The target was a DUF3577 domain-containing protein from Eikenella, and the sequence used may represent a single domain of it.

Target sequence: MSNQVQNVPAYFDLTADGVGFMNRPRVVQGKRGSEYFSCTIQALHGDADEKSRFDVRIVGGKAKELFAKLLEEFPDLLSSDYKRRPTVFVGFRVGDLRPVVFETNSKNDKNEPVKVNTPSIDARLLKFKFIKVNRQVWYTEKNDTQAPVSENAAA

The site was a surface of strands and adjoining loops with both hydrophobic and charged side chains. The binder was a 122-residue nanobody, numbered sequentially along the chain rather than by an antibody scheme.

Starting design: QVQLQESGGGLVQPGGSLRLSCSASGSIKNFLAMGWYRQALGKQRELVANIYVLGIEEYIDSVKGRFTISRDNAKNMVYLQMNSLKPEDTAVYFCNAVYLRGPYSPDEIDYWGQGTQVTVSS

This is the structural model for those sequences.
């Protein structure tokens, strides 16, 4: 029997990169009294009016730091008055993608309350590539500013 | 290359209404946002209203409840309905469209119209 330390292969990884609008930022009480950060991202794809909903737990170390600073600097993100909420647009990487379905409240064609199944993608947010608040860049990762088609290609 | 053309400006009495229109030379479905800015004589251009690709609307405080932005993707049009107009709303109004430089870039490219004059005077 050997006591050698082995390099364990990385877990199989399923990640996606995207851009989208963040809403429903929240601090969630986990089991055993722990807290974690969560939000919803309406990720853009295809033609621009198409979107996919991601419900994410913020797990990246830098991402958690940024999320905490964001809520501190823009407390209106938590306002019950949605018109007071600043608009947050993010570039992101997520992992551990899992399709899920929730029941939500809606109305039928007679304006009566009904429950409907709403699809979402549960995921873990690994990083923010950038965060814009009301169209102003609030945070950007250095790599996102090095797009190769920049000034020389556009001449 | 997108070209934007405004229309609907003019002279109106206080309390009156105007509807500004902005025609785009191409599909507006792929813009991050479209909006209206204004520039009064001797002042800096300022945001008035903005509508994002997913329909989120933003307004400066001085126009909330009076102005409504909307878009018609099929006609490549953006509108600004201006109600309860006040003399301080007098300005040249510019249509703006915002595109991302790349699919993961935070960098924006702005397109501007030539502007349309709105004058609110008794």
């Amino acid at each position: 029997m050997s006591n050698q330390v082995q390099n364990v292969p990385a877990y199989f990884d399923l990640t996606a990169d995207g851009v989208g609008f963040m809403n429903r930022p929240r601090v969630v009480q986990g089991k055993r009294g722990s807290e974690y950060f969560s939000c919803t991202i309406q990720a853009l794809h295809g033609d621009a009016d198409e979107k996919s909903r991601f419900d994410v737990r913020i797990v990246g170390g830098k991402a958690k730091e940024l999320f905490a600073k964001l809520l501190e600097e823009f407390p209106d993100l938590l306002s019950s008055d949605y018109k007071r909420r600043p608009t947050v647009f993010v570039g992101f990487r997520v992992g551990d993608l899992r399709p899920v379905v929730f029941e939500t409240n809606s109305k039928n064609d007679k304006n009566e309350p009904v429950k409907v199944n709403t699809p979402s993608i549960d995921a873990r947010l690994l990083k923010f590539k950038f965060i814009k608040v009301n169209r102003q860049v609030w945070y950007t990762e250095k790599n996102d500013t090095q797009a190769p088609v920049s000034e020389n290609a556009a001449a | 290359q997108v070209q934007l053309q405004e229309s609907g400006g003019g002279l109106v009495q206080p309390g009156g209404s105007l509807r500004l229109s902005c025609s785009a030379s191409g599909s507006i479905k792929n813009f991050l946002a479209m909006g209206w800015y204004r520039q009064a004589l001797g002042k800096q251009r300022e945001l008035v209203a903005n509508i994002y690709v997913l329909g989120i609307e933003e307004y400066i405080d001085s126009v909330k409840g009076r102005f409504t932005i909307s878009r018609d993707n099929a006609k490549n049009m953006v509108y600004l309905q201006m109600n309860s107009l006040k003399p301080e709303d007098t300005a040249v109004y510019f249509c703006n469209a915002v595109y991302l430089r790349g699919p993961y870039s935070p960098d924006e490219i702005d397109y501007w119209g030539q502007g349309t004059q709105v004058t609110v005077s008794s």

Initially, the binder's CDR1 and CDR2 covered target Phe21, Leu44, Phe89 and the loop around Ala48, while acidic CDR3 residues paired with target Lys132 and Arg135. All structures and outcomes described here were computed, and none was measured experimentally.

## Mutant 1: D107W

D107W, in CDR3, was predicted to strengthen binding. The binder's Asp107 had made no persistent contact, whereas tryptophan lay against target Val137, Asp144, Gln146, Ala147 and Pro148. Binder Arg101 also gained a hydrogen bond to the backbone of target Val149. The large ring probably helped by burying surface that a short, charged side chain left unused. This mutant became the best design so far.

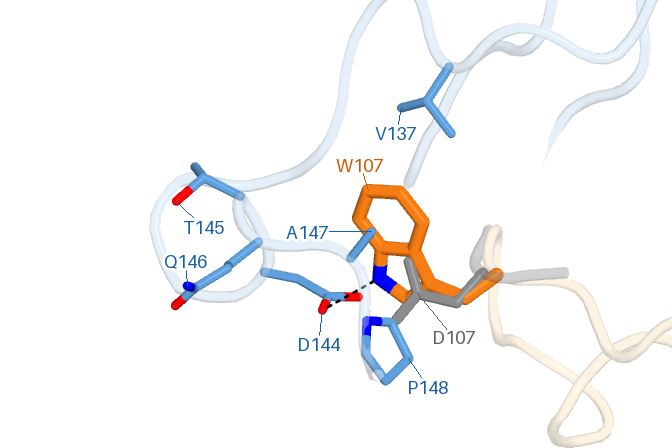
D107W near target Val137 and Asp144 through Pro148, with the old side chain in gray, the new one in orange and target residues in blue. Each close-up shows one of several predicted models, with close polar atoms joined by dashes; a bond that most other predictions lack is treated as absent in the text.

## Mutant 2: N50Q/V98A

N50Q/V98A gave a predicted gain and was carried forward. In CDR2, Asn50 had only grazed target Arg135, but the longer glutamine hydrogen-bonded to it. In CDR3, alanine gave up most of Val98's packing against the same arginine, which now rested on binder Ala33. Binder Ile56 lost its packing on target Phe21, and binder Arg101 its new hydrogen bond. The pair may have seated the arginine better, although neither substitution was tested alone.

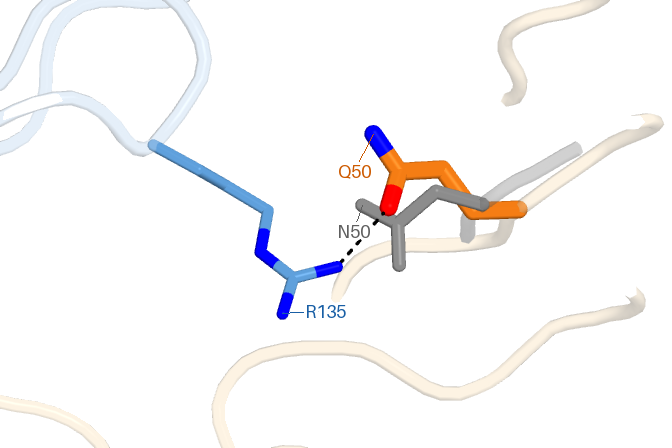
N50Q beside target Arg135.

## Mutant 3: P106A

P106A left predicted binding essentially unchanged and was not retained. Like proline, alanine at this CDR3 position packed against target Phe130 and hydrogen-bonded through its backbone to target Lys132. Only the contact with target Asp144 disappeared, suggesting that neither it nor the proline ring was essential.

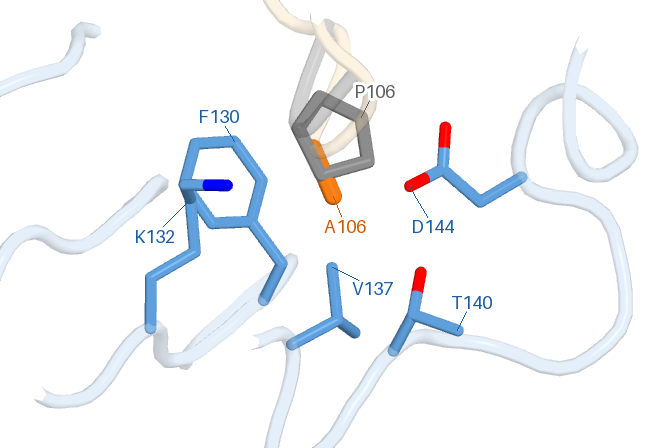
P106A with target Phe130, Lys132 and Asp144.

## Mutant 4: N96G

N96G was predicted to destabilize the complex severely, and the mutant could not be placed reliably on the target. The binder's Asn96, at the base of CDR3, had made only marginal contact with target Arg135, too little to explain the result. Its side chain may instead have supported the loop's conformation.

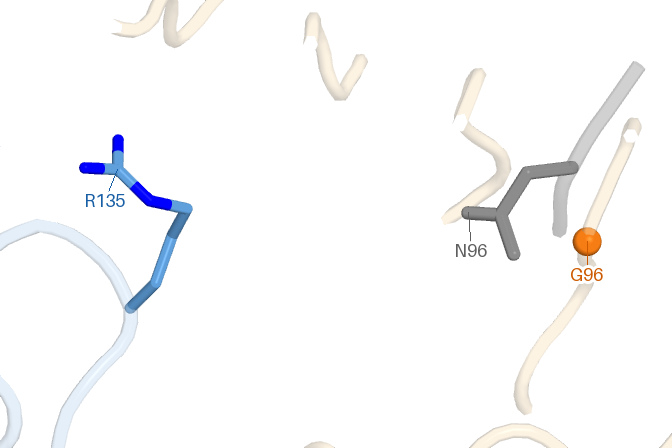
N96G near target Arg135.

## Mutant 5: K29R/Y52S

K29R/Y52S produced a large predicted loss. In CDR1, Lys29 had formed a salt bridge with target Asp47, which arginine failed to maintain despite its equal charge. In CDR2, Tyr52 had spanned target Phe21, Thr87 and Arg135, whereas serine made no lasting contact. Binder Ala33 also left target Arg135, and binder Leu54 left target Leu44 and Asp49. Removing the ring plausibly loosened the surrounding interface, but either substitution could have contributed.

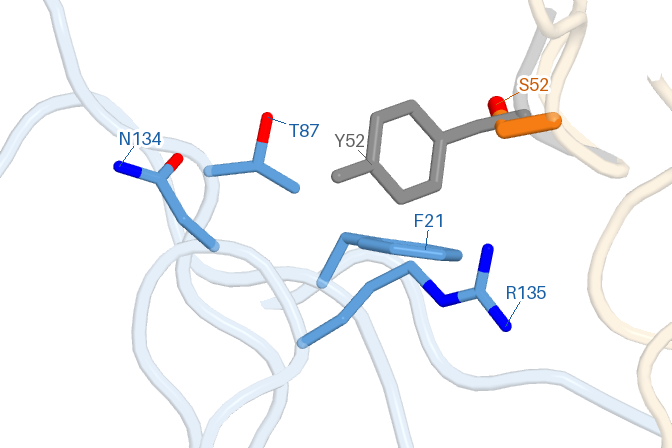
Y52S with target Phe21, Thr87 and Arg135.

## Mutant 6: R101H/P106L

The CDR3 pair R101H/P106L was predicted to diminish binding sharply. Histidine lost the packing of Arg101 on target Pro148. Leucine kept proline's contacts with target Phe130 and Lys132 and exchanged target Asp144 for Val137. Binder Tyr104 moved from target Gly18 to Lys129, and binder Trp112 reached target Asn152. These shifts suggested a repositioned loop, without showing which substitution was responsible.

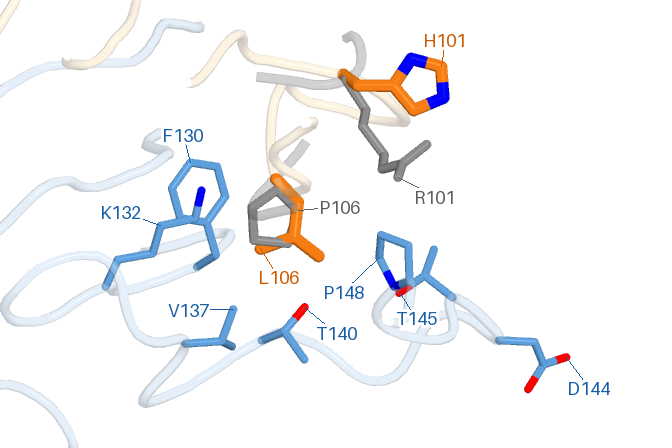
P106L and R101H with target Phe130, Lys132, Val137 and Pro148.

## Mutant 7: Y52V/L100R

Y52V/L100R was predicted to weaken binding greatly. Valine retained only a faint contact with target Phe21 in place of tyrosine's three partners. Arginine in CDR3 still packed on target Phe89, as Leu100 had, but brought a charge to a hydrophobic contact. Target Arg135 lost both its salt bridge with binder Asp110 and its packing on binder Ala33, and target Thr87 lost its hydrogen bond with binder Glu58. New CDR3 contacts with target Lys129, Lys132 and Glu151 evidently did not compensate.

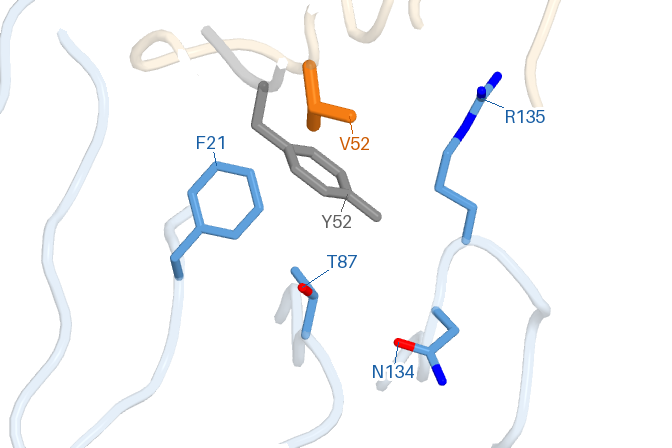
Y52V with target Phe21, Thr87 and Arg135.

## Mutant 8: L54F

For L54F, in CDR2, the outcome was a predicted loss. The binder's Leu54 had fitted among target Phe21, Leu44, Asp49 and Lys51. Phenylalanine kept three of these partners but exchanged Asp49 for Gln42. Because both side chains are hydrophobic, shape was the likelier cause, with a flat, rigid ring fitting less well than branched leucine.

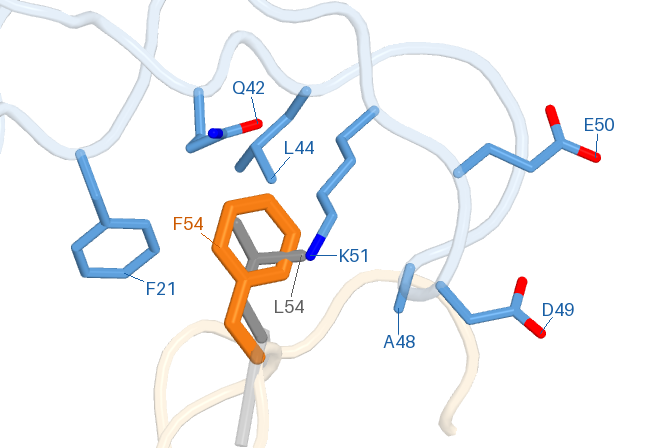
L54F among target Phe21, Gln42, Leu44, Asp49 and Lys51.

## Mutant 9: Y52D/E108T

Y52D/E108T was predicted to destabilize the complex markedly. Aspartate kept none of tyrosine's contacts, even with the oppositely charged target Arg135 nearby. Threonine in CDR3 abolished the salt bridges from Glu108 to target Lys132 and Arg135, leaving only a slight contact with the lysine. Binder Ala33 and Leu54 lost packing as in mutant 5, while CDR3 picked up contacts with target Val19, Lys129 and Lys132. Both the missing ring and the lost charge pairing were plausible causes.

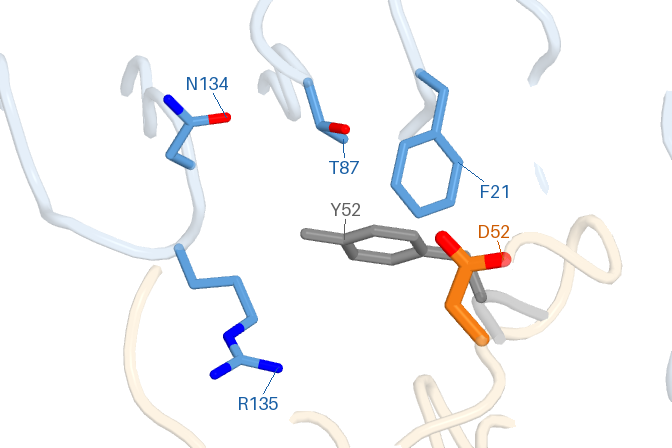
Y52D with target Phe21, Thr87 and Arg135.

## Mutant 10: L54W/N96F

L54W/N96F brought a large predicted loss, with no dependable model of the complex. Tryptophan may have been too bulky for the space Leu54 occupied between target Phe21, Leu44, Asp49 and Lys51. Phenylalanine, like glycine earlier, may have disturbed a structural role of binder Asn96. Neither explanation could be checked against new contacts.

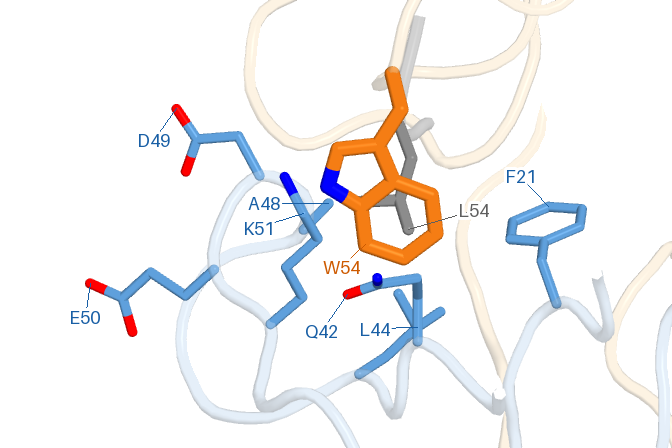
L54W among target Phe21, Leu44, Asp49 and Lys51.

## Mutant 11: L32Q/S105Y

L32Q/S105Y was predicted to diminish binding drastically, and its position on the target was uncertain. In CDR1, Leu32 had packed on target Phe89, a partner poorly suited to a polar amide. In CDR3, Ser105 had only brushed target Phe130, and tyrosine added considerable bulk there. Either change might have disrupted the fit.

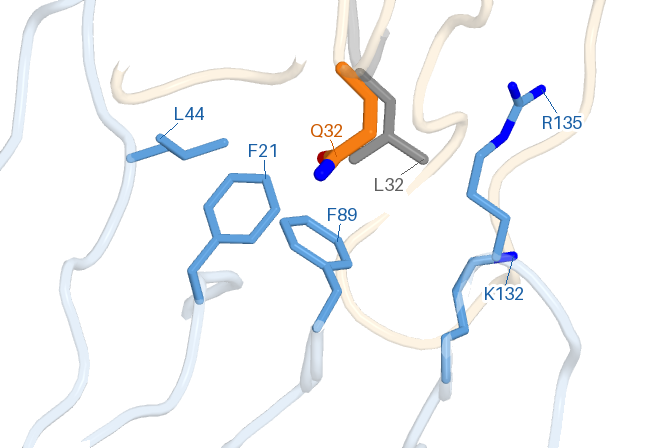
L32Q, overlaid on the earlier design's pose, with target Phe21 and Phe89.

## Mutant 12: R101W/P106N

R101W/P106N was predicted to weaken binding substantially. Tryptophan preserved the packing of Arg101 on target Pro148. Asparagine kept proline's contacts with target Phe130 and Lys132, lost target Asp144 and added a hydrogen bond to target Thr140. Elsewhere, binder Trp107 separated from target Val137. That separation may have mattered, but such modest contact changes did not clearly account for the size of the effect.

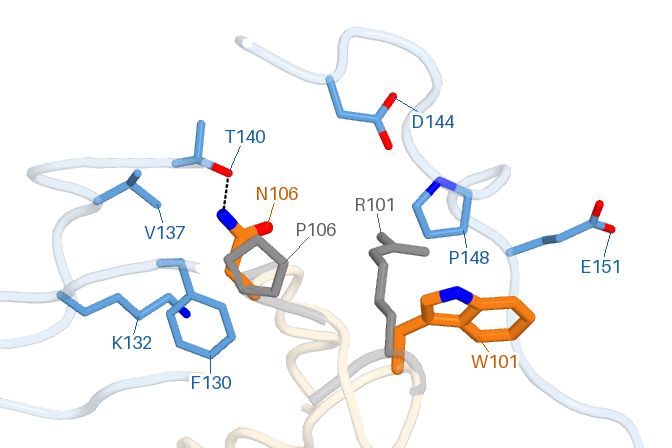
P106N and R101W with target Phe130, Lys132, Thr140 and Pro148.

## Mutant 13: L54Y/L100I

A large predicted loss followed L54Y/L100I. Of the partners of binder Leu54, tyrosine kept only target Lys51, giving up Phe21, Leu44 and Asp49. Isoleucine, which branches closer to the backbone than leucine, scarcely reached target Phe89. Binder Asn30 gained a hydrogen bond to the backbone of target Ala48, apparently too little to offset poorer packing at two hydrophobic positions.

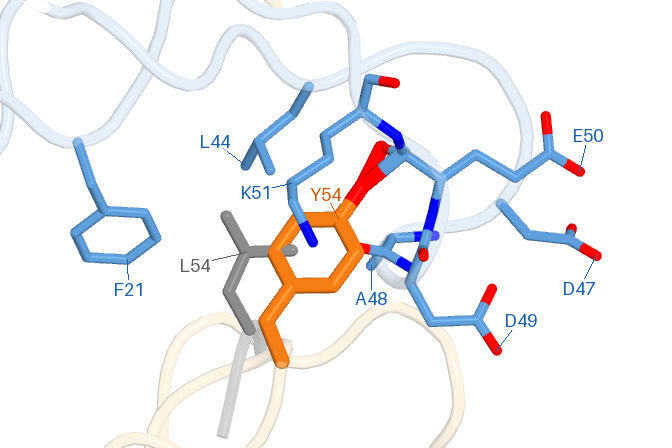
L54Y with target Phe21, Leu44, Asp49 and Lys51.

## Mutant 14: W107Y

W107Y had no appreciable effect on predicted binding, and tryptophan was kept. In the best design so far, Trp107 packed on target Val137, Gln146, Ala147 and Pro148 and hydrogen-bonded to target Asp144. Tyrosine contacted only target Val137. This suggested that a ring against the valine supplied most of the benefit, and that the contacts with the target's C-terminal tail added little.

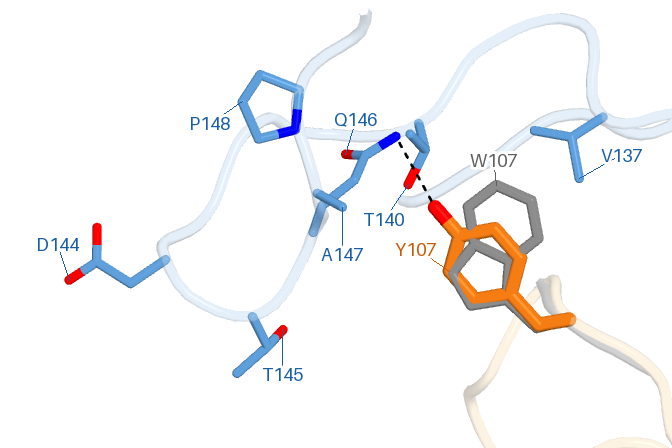
W107Y with target Val137 and Asp144 through Pro148.

## Mutant 15: I56K/Y104F

I56K/Y104F was predicted to boost binding and became the best design so far. In CDR2, Ile56 had lain at the fringe of target Phe21 and Thr87, whereas lysine hydrogen-bonded to Thr87 and to the backbone of target Arg85. In CDR3, phenylalanine packed on target Asp17 and Gly18 just as tyrosine had. Binder Arg101 lost contact with target Pro148. The lysine's new bonds were a plausible source of the gain, but the two substitutions were not separated.

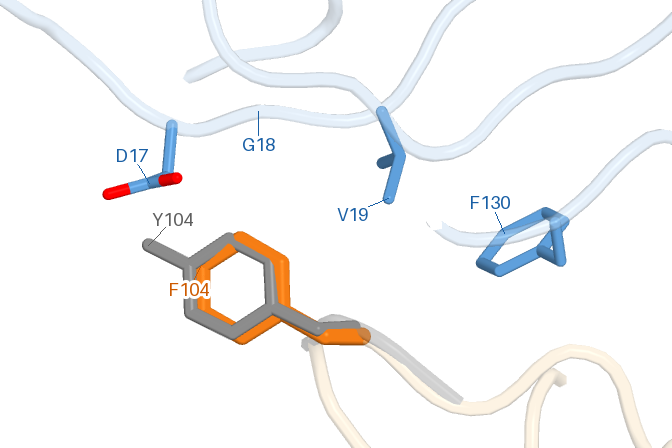
Y104F beside target Asp17 and Gly18.

## Mutant 16: L54F

L54F, now made alongside I56K/Y104F, was predicted to weaken binding and was not retained. Phenylalanine touched only target Phe21, losing leucine's contacts with target Leu44, Asp49 and Lys51. The neighboring binder Val53 also left target Leu44, although binder Arg101 regained target Pro148. As in mutant 8, the ring appeared to fit this site less well than leucine.

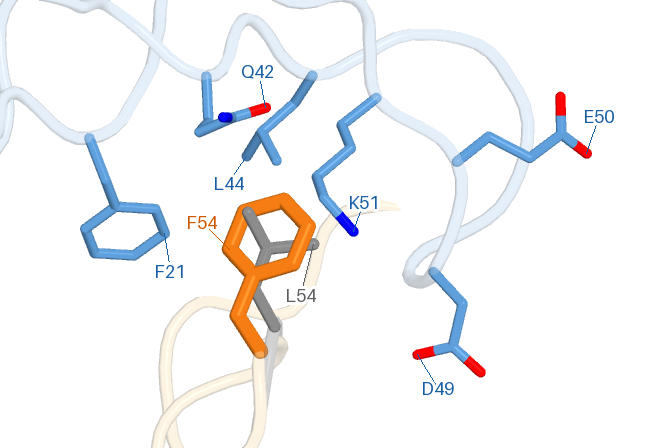
L54F with target Phe21, Leu44, Asp49 and Lys51.

## Final design and requirements of the site

The best design overall was mutant 15, carrying N50Q/I56K/V98A/Y104F/D107W. Its interface was modelled with confidence, and it was predicted to bind far more strongly than the starting design.

Final design: QVQLQESGGGLVQPGGSLRLSCSASGSIKNFLAMGWYRQALGKQRELVAQIYVLGKEEYIDSVKGRFTISRDNAKNMVYLQMNSLKPEDTAVYFCNAAYLRGPFSPWEIDYWGQGTQVTVSS

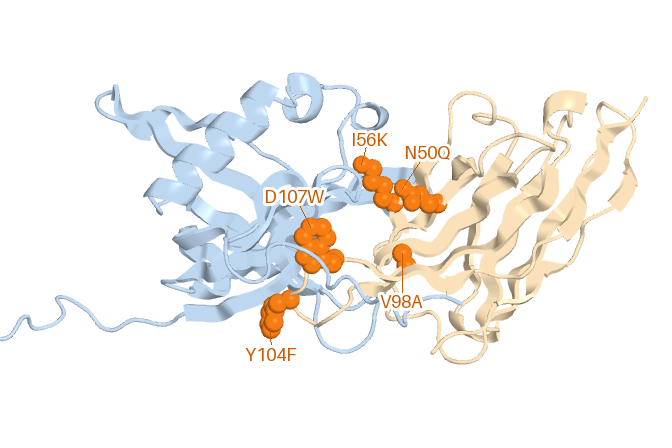
The final complex, with the target in pale blue, the binder in pale orange and side chains that differ from the start as orange spheres.

The predictions favored closely fitted hydrophobic side chains over target Phe21, Leu44 and Phe89, supplied by binder Leu32, Tyr52, Val53, Leu54 and Leu100. The evidence was clearest at position 54, where leucine outperformed phenylalanine in two backgrounds. Every mutant with a smaller residue in place of Tyr52 also fared much worse, although each carried a second substitution.

Around target Lys132 and Arg135, the favored arrangement combined acidic side chains at binder positions 108 and 110 with Gln50 and a small Ala98. At the edges, the predictions favored tryptophan or tyrosine at binder position 107, against target Val137. They also favored a hydrogen-bonding Lys56 near target Arg85 and Thr87, tested only together with Phe104. Binder position 106 accepted proline or alanine, both of which kept the backbone hydrogen bond to target Lys132.

The changes to avoid in the binder, according to these predictions, were aromatic rings at position 54 and replacement of Asn96, despite its minimal contact. With less certainty, because they were tested only in pairs, the same applied to shrinking Tyr52, removing the charge of Glu108, replacing the leucines facing target Phe89, and changing Arg101 together with Pro106.